The target was a bacterial zinc ribbon domain-containing protein.

Target sequence: MRGRMLPCERCGRMVTIRSKGLCPACRAKELPPKERAAIRVKAKPKGKSLAVFFGAHVARLSMTRRSATGAYIPCPGVSNICHLYPKRKYKSVAEDNDNIIYLTADEHTRFDYLLDTMDFDRLLEEFGDTWLLVAKKMRDLAPRVEEAGKLKTRLLSWIEENKDYF

Starting minibinder sequence: SDEELAELIKEVVEENPEALSIFMLAALIIESGGRSRAARENEELLERMLEENEDEFLREMFEFLRERDMAETVLEVYERVQ

This is the structural model for those sequences.
Amino acid sequence: MRGRMLPCERCGRMVTIRSKGLCPACRAKELPPKERAAIRVKAKPKGKSLAVFFGAHVARLSMTRRSATGAYIPCPGVSNICHLYPKRKYKSVAEDNDNIIYLTADEHTRFDYLLDTMDFDRLLEEFGDTWLLVAKKMRDLAPRVEEAGKLKTRLLSWIEENKDYF
Amino acid sequence: SDEELAELIKEVVEENPEALSIFMLAALIIESGGRSRAARENEELLERMLEENEDEFLREMFEFLRERDMAETVLEVYERVQ
Repeated sequence: MRGRMLPCERCGRMVTIRSKGLCPACRAKELPPKERAAIRVKAKPKGKSLAVFFGAHVARLSMTRRSATGAYIPCPGVSNICHLYPKRKYKSVAEDNDNIIYLTADEHTRFDYLLDTMDFDRLLEEFGDTWLLVAKKMRDLAPRVEEAGKLKTRLLSWIEENKDYF
Repeated sequence: SDEELAELIKEVVEENPEALSIFMLAALIIESGGRSRAARENEELLERMLEENEDEFLREMFEFLRERDMAETVLEVYERVQ
């Protein structure tokens, strides 16, 4: 149901949404955006939240709408923001921009499965040059990954065994 | 009026670059009409971001942009500030 139209107390415009009696445009003019924006920047935690991290990536993806494989992404969302080292286990890089690649939802699901099983040969077969790019990114990121785990060790071994592809 | 809103969006983004991401998510939600899985995910994400910022102004602007179907205006601002 569309809301009832009510007049803005400042400009008289008939609007469906008012805050403190004002339409959004008049309400915004009362708030000093520079000062509010500065206050919010100062108040934000030093470590950015995961929500802000994902939001920035979704926004960036929306400008190109292309996965790393070149596939089109018509409606960018969180499912398209793929962590290389999974965020649940590798919290030290969960909010690291170098730990992100953009994939279609279907590609992301397949990538996560193959990476979880450490099937690097199948990743190469199915993702081709995109997997080689990803493997290099994960190698370069590895010194910053603080968590213990088999993924880092097995990946580095696989890269060495397959260095002719790089 | 739409031009005034675009100017306000630019002003807010100049002072708080993270607001740009909020506006861009709003544009994606509006563009989709809120019906896709991605749009639902983006709504949940945007709500989380608005809660963390506790800025009634940005929430009011999102609702205004949604009602007016102004995704293209937000996109134009995004392109200009890049």

All structures and binding changes described here were predicted computationally, and none was measured in the laboratory.

With L25S, N42F, F57I and E63Y, the predicted association of the binder with the target deteriorated sharply from that of the starting design, the first incumbent. Binder L25 and F57 had rested against target V58 and L31, and N42 had hydrogen-bonded to the backbone of target P76. Serine offers little nonpolar surface and phenylalanine cannot donate that bond, but the design could not be placed reliably, so neither explanation was confirmed.

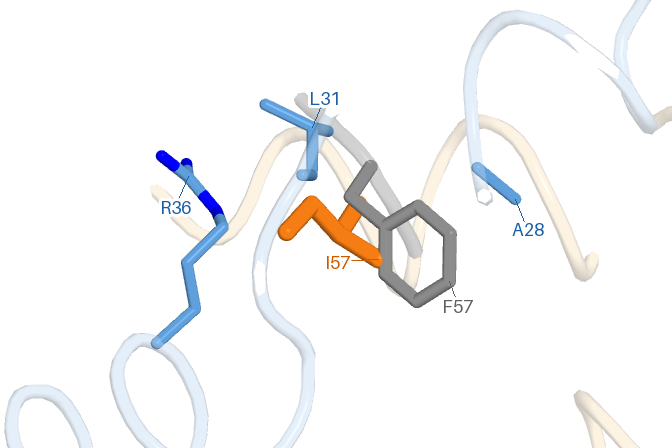
F57I overlaid on the earlier pose near target A28, L31 and R36, with the old side chain gray, the new one orange and target residues blue. The close-ups each come from a single predicted structure, whose polar contacts are dashed; the discussion ignores those that don't recur across predictions.

Benchmarked against the incumbent, the design carrying M24I, E31Y, N42L and E63Y ranked far lower for predicted binding. Its pose was uncertain. Tyrosine removed the charge behind binder E31's salt bridge to target R65, leucine removed the hydrogen-bonding amide at position 42, and isoleucine shortened the side chain facing target A59. Any of these could have contributed.

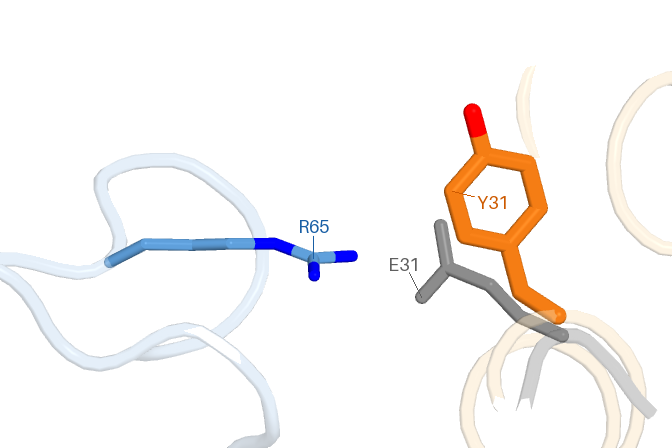
E31Y overlaid on the earlier pose beside target R65.

As far as modelled binding went, the combination of L25F, E31N, D55I and E60I was strongly detrimental. No dependable pose emerged. Binder D55 and E60 had lacked stable target contacts, which made the neutralized partner of target R65 and the bulkier ring facing target V58 the more obvious suspects.

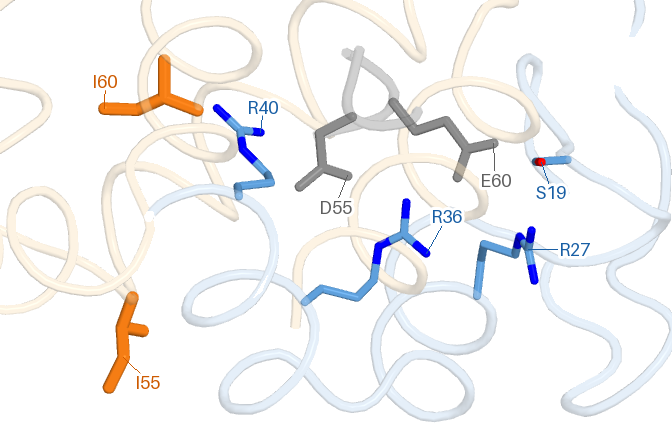
E60I and D55I overlaid on the earlier pose near target S19, R27, R36 and R40.

L28N, L45A, R68A and L75M rendered the binder much less potent in the prediction. Binder L28 had lain against target S62 and P76, while L45 had covered target A51, F54 and V78. Making one leucine polar and truncating the other plausibly weakened the hydrophobic interface, although the new arrangement was unresolved.

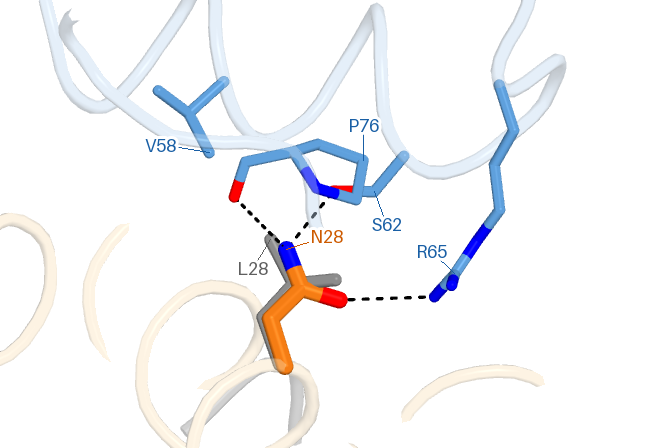
L28N with target V58, S62, R65 and P76.

The design with E18R, L28E, R48Y and N53D was predicted to bind far more loosely than the incumbent. It had no well-defined placement. The substitutions reversed the binder's charge beside target V52, put a carboxylate where leucine had met target P76, and altered binder N53, which had hydrogen-bonded to target K44. Their effects could not be separated.

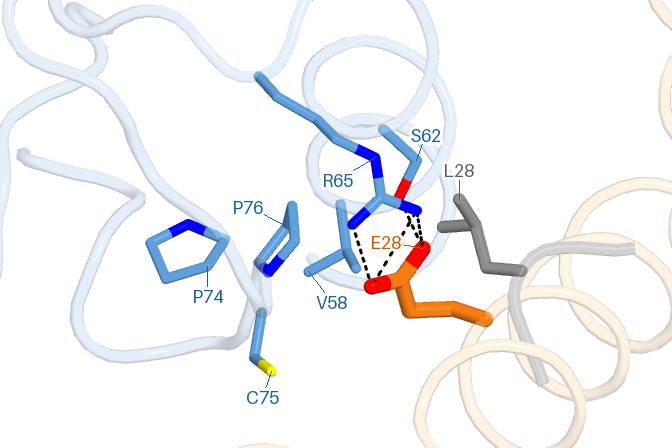
L28E with target V58, S62, R65, P74, C75 and P76.

With E4D, L8F, E63D and E67I, the predicted association deteriorated. Binder E4 and L8 had only grazed target K29 and A28, and the other positions had made no lasting contact. These peripheral contacts did not explain the decline or the uncertain pose that accompanied it.

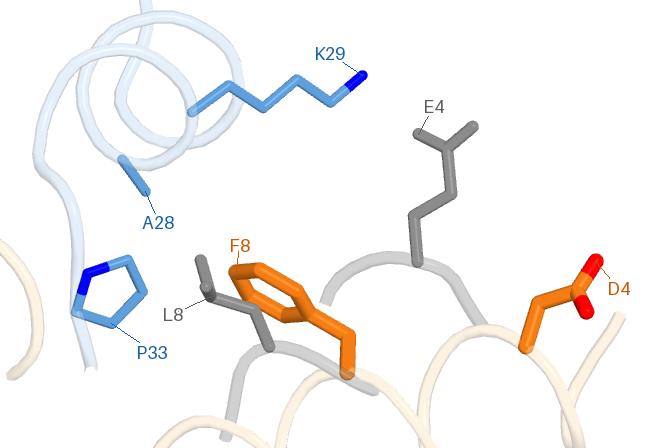
L8F and E4D overlaid on the earlier pose near target A28, K29 and P33.

Against the incumbent, the E18K, E31Y, N53W and L75Q design ranked far lower for predicted binding. Its position on the target was unclear. The binder again lost the acid paired with target R65, while tryptophan replaced the small amide bonded to target K44. Trading acids for lysine and tyrosine may also have reduced attraction to this basic target.

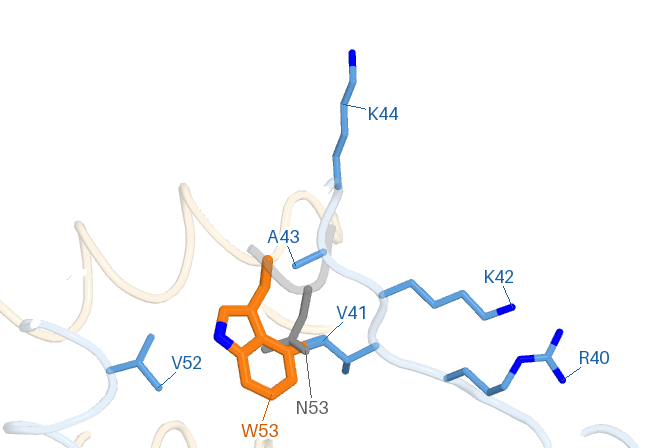
N53W with target R40, K42, A43, K44 and V52.

For modelled binding, E11L, N16F, L25M and L45M were together strongly detrimental. No reliable complex was obtained, even though the binder side chains facing target V58, F54 and V78 stayed hydrophobic. Leucine's branched shape may have mattered there, but the new nonpolar residues at positions 11 and 16, previously without stable contacts, could also have been responsible.

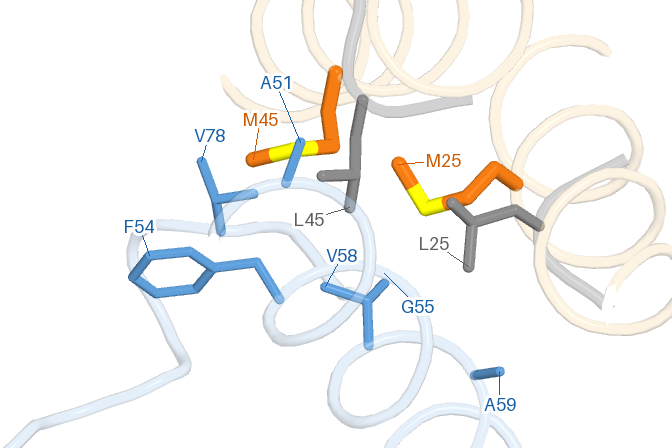
L45M and L25M with target A51, F54, G55, V58, A59 and V78.

I22M rendered the binder much more potent in the prediction. Neither isoleucine nor methionine at this site in binder helix 2 touched the target consistently. The pose shifted, however, and binder M24, F57 and M61 gained contacts with target S62, S19 and I17, respectively. The benefit therefore appeared indirect, perhaps because the flexible, unbranched methionine let the binder's helices settle differently. This design became the incumbent.

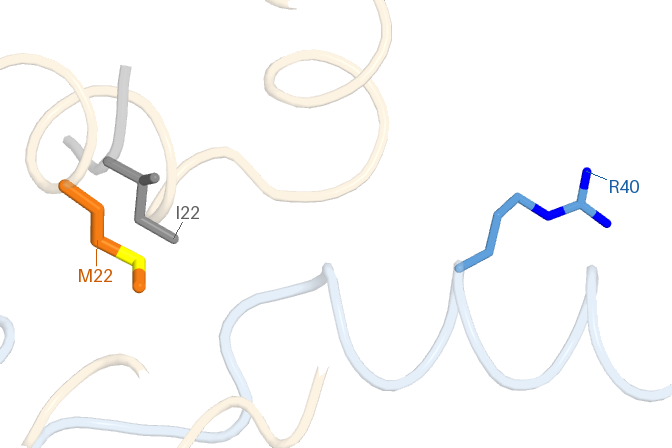
I22M with target R40.

The design with P17Q, A38S, D55F and F57L was predicted to bind far more loosely than the new incumbent. Binder A38 had sat against target C75, where serine introduced a polar group, and F57 had contacted target S19. Removing proline near the start of binder helix 2 might also have changed the backbone. The pose was too uncertain to distinguish these possibilities.

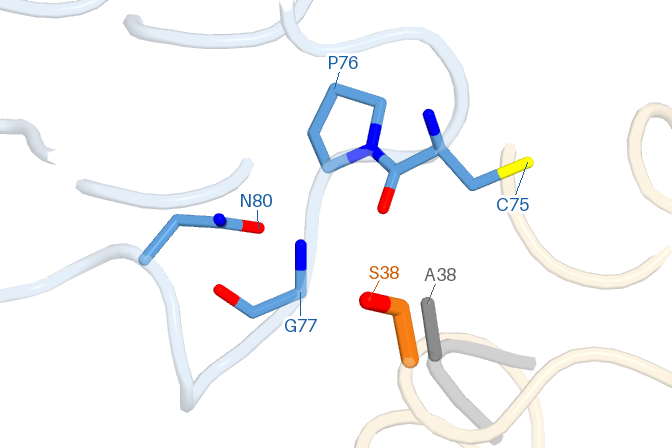
A38S overlaid on the earlier pose near target C75, P76, G77 and N80.

With E52D alone, the predicted association deteriorated sharply. The shorter acid in binder helix 4 kept the hydrogen bond to target S49, but the pose moved. Binder L45 gained target G55, whereas L28, F57 and M61 lost target P76, S19 and I17. In this background, keeping the bond with a shorter side chain may have come at the expense of packing elsewhere.

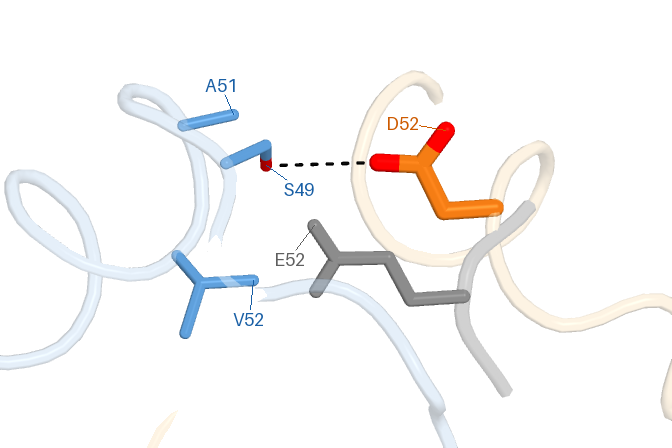
E52D with target S49, A51 and V52.

Benchmarked against the incumbent, the E15I, R37T, L45F and L75Y design ranked far lower for predicted binding. Binder position 15 exchanged a salt bridge to target R40 for nonpolar contact with target R36 and I39. Binder F45 added target V78, but Y75 only brushed target M63, against which leucine had packed. As the pose shifted, binder M24 and M61 lost target S62 and I17. The added contacts apparently did not offset the losses.

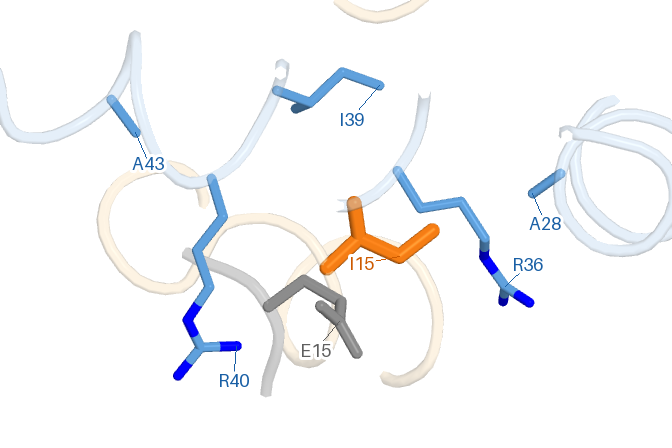
E15I with target A28, R36, I39, R40 and A43.

As far as modelled binding went, S21A, A39G, E52D and L75F were jointly beneficial. Binder A21 settled against target G55, which serine had only skimmed, consistent with a small nonpolar group suiting that flat helical surface. Binder G39 made no stable contact, and F75 touched the target only lightly. In the shifted pose, binder M24 traded target S62 for M63, E60 reached target S19, and M61 lost target I17.

Binder D52 no longer bonded to target S49, so the cost of E52D may have depended on context or been outweighed. No single substitution could be credited, and all four entered the incumbent.

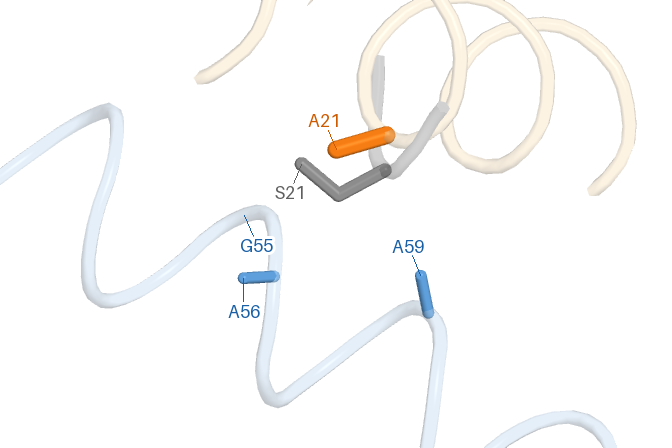
S21A with target G55, A56 and A59.

E18P, L45E, E60D and E79D rendered the binder much less potent in the prediction. No trustworthy pose was found. Glutamate placed a charge opposite the nonpolar patch of target A51, F54 and V78, and proline may have strained binder helix 2. The aspartates also shortened side chains that had reached target S19 and M63.

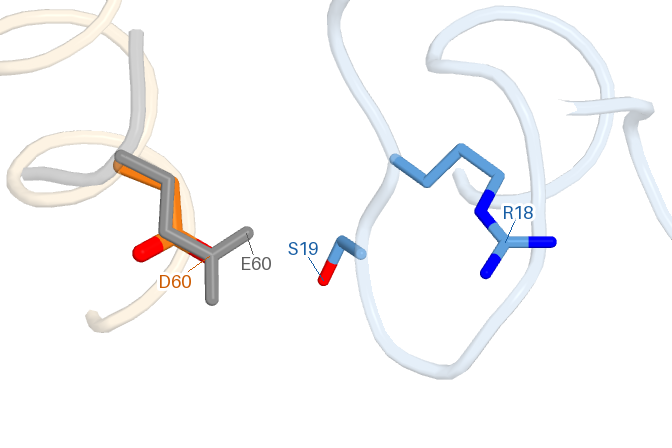
E60D overlaid on the earlier pose near target R18 and S19.

The design with E43K, F57L, E60P and F64E was predicted to bind more tightly than the incumbent. Binder L57 lay against target I39, whereas phenylalanine had only grazed target S19 and R27. Binder P60 gave up a hydrogen bond to target S19 and nestled against target I17 and P24, while K43 and E64 made little or no contact. The new nonpolar packing may have outweighed both the separation of binder L28 from target P76 and the approach of binder R68 to the like-charged target R13. All four substitutions were carried forward, including F57L, previously part of a much poorer combination.

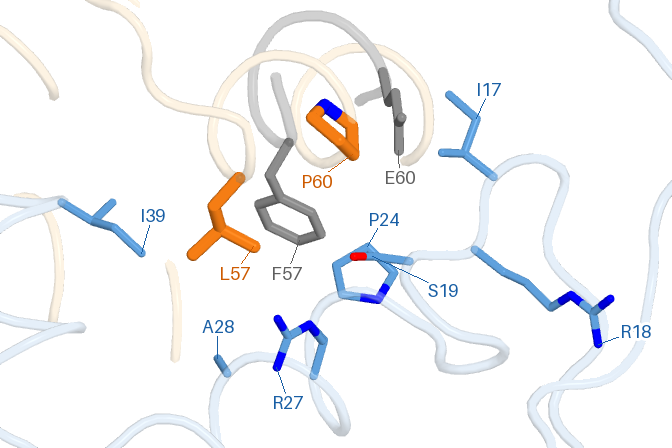
F57L and E60P with target I17, S19, P24, R27 and I39.

With L28Y, A38Y, L45Y and R68Y, the predicted association deteriorated sharply. The binder could not be positioned with confidence. Large polar rings replaced the aliphatic side chains facing target S62, C75 and F54, so crowding was a plausible cause. Any benefit from removing the binder's positive charge near target R13 was not apparent.

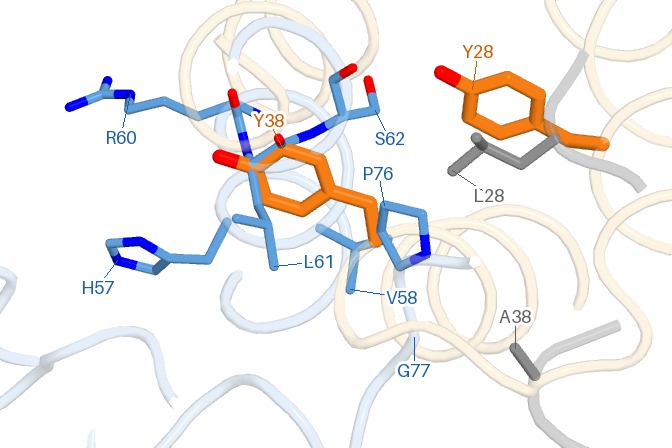
L28Y and A38Y overlaid on the earlier pose near target V58, S62, P76 and G77.

Against the incumbent, the E11Y and E15D design ranked about equally for predicted binding. In binder helix 1, Y11 replaced glancing contacts with packing against target R36 and R40 and hydrogen bonds to the backbone of target R36 and A37. Binder D15 formed a salt bridge with target R40, which glutamate had simply rested against. The richer contacts did not explain the level outcome, and neither substitution was kept.

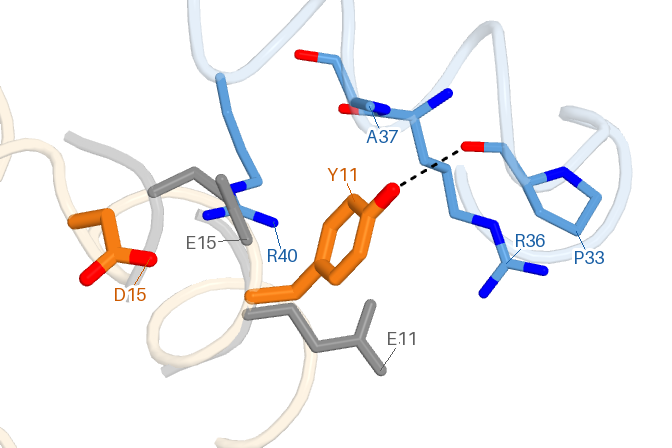
E11Y and E15D with target P33, R36, A37 and R40.

For modelled binding, the pairing of M61I and L65I was beneficial. Neither isoleucine in binder helix 4 contacted the target steadily, and M61 had only brushed target P24. Elsewhere, binder M49 gained target G55 and N53 gained target I39, while E63 lost target I17. The effect was probably indirect, perhaps through repacking within the binder. Both substitutions were retained.

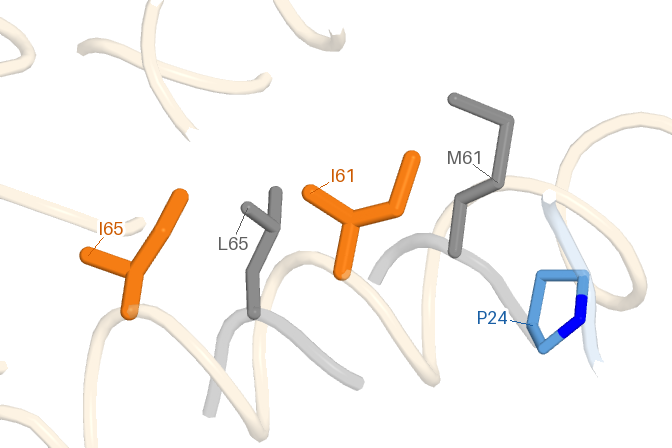
M61I and L65I with target P24.

The best design overall carried S21A, I22M, A39G, E43K, E52D, F57L, E60P, M61I, F64E, L65I and L75F. It ranked far above the starting design for predicted binding, and its interface was modelled with confidence.

Final sequence: SDEELAELIKEVVEENPEALAMFMLAALIIESGGRSRAGRENKELLERMLEDNEDELLRPIFEEIRERDMAETVFEVYERVQ

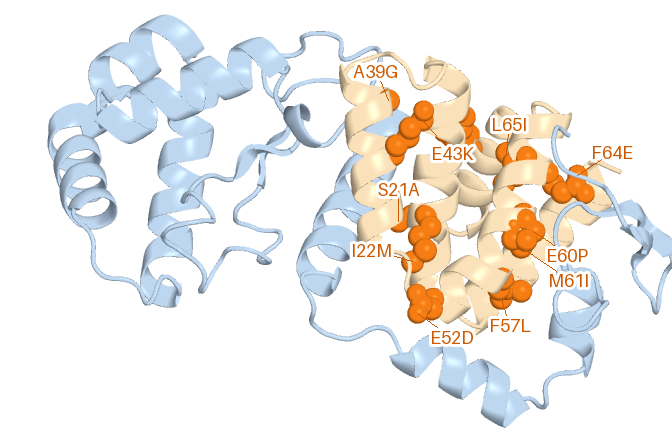
The final complex, with the target pale blue, the binder pale orange and side chains that differ from the start shown as orange spheres.

Taken together, the predictions favored a largely aliphatic binder face against the target helix spanning A51 to M63. Binder L45 covered target A51, F54 and V78, M49 covered target A51, V52 and G55, and L25 and L28 met target V58 and S62. Binder M24 and Y78 shared target A59 and M63. Small side chains appeared to suit binder positions 21 and 38, opposite target G55 and C75, and binder P60 supplied a compact nonpolar contact with target I17.

Around this core, the favored design placed acids at binder positions 31 and 54, opposite target R65 and K48. Binder E41, N42 and E51 hydrogen-bonded to the backbone of target S79, P76 and K44, respectively. Binder E18, N53 and E79 lay against target V52, I39 and M63.

The predictions disfavored designs that replaced the binder's leucines at 25, 28 or 45, enlarged or added polarity to A38, or removed E18, E31 or N42, although each such substitution was tested only alongside others. They gave no clear reward for extra contacts from binder helix 1. They did favor methionine at binder position 22 and the isoleucine pair at 61 and 65, which suggested that residues away from the target could matter by shaping how the contacting helices were presented.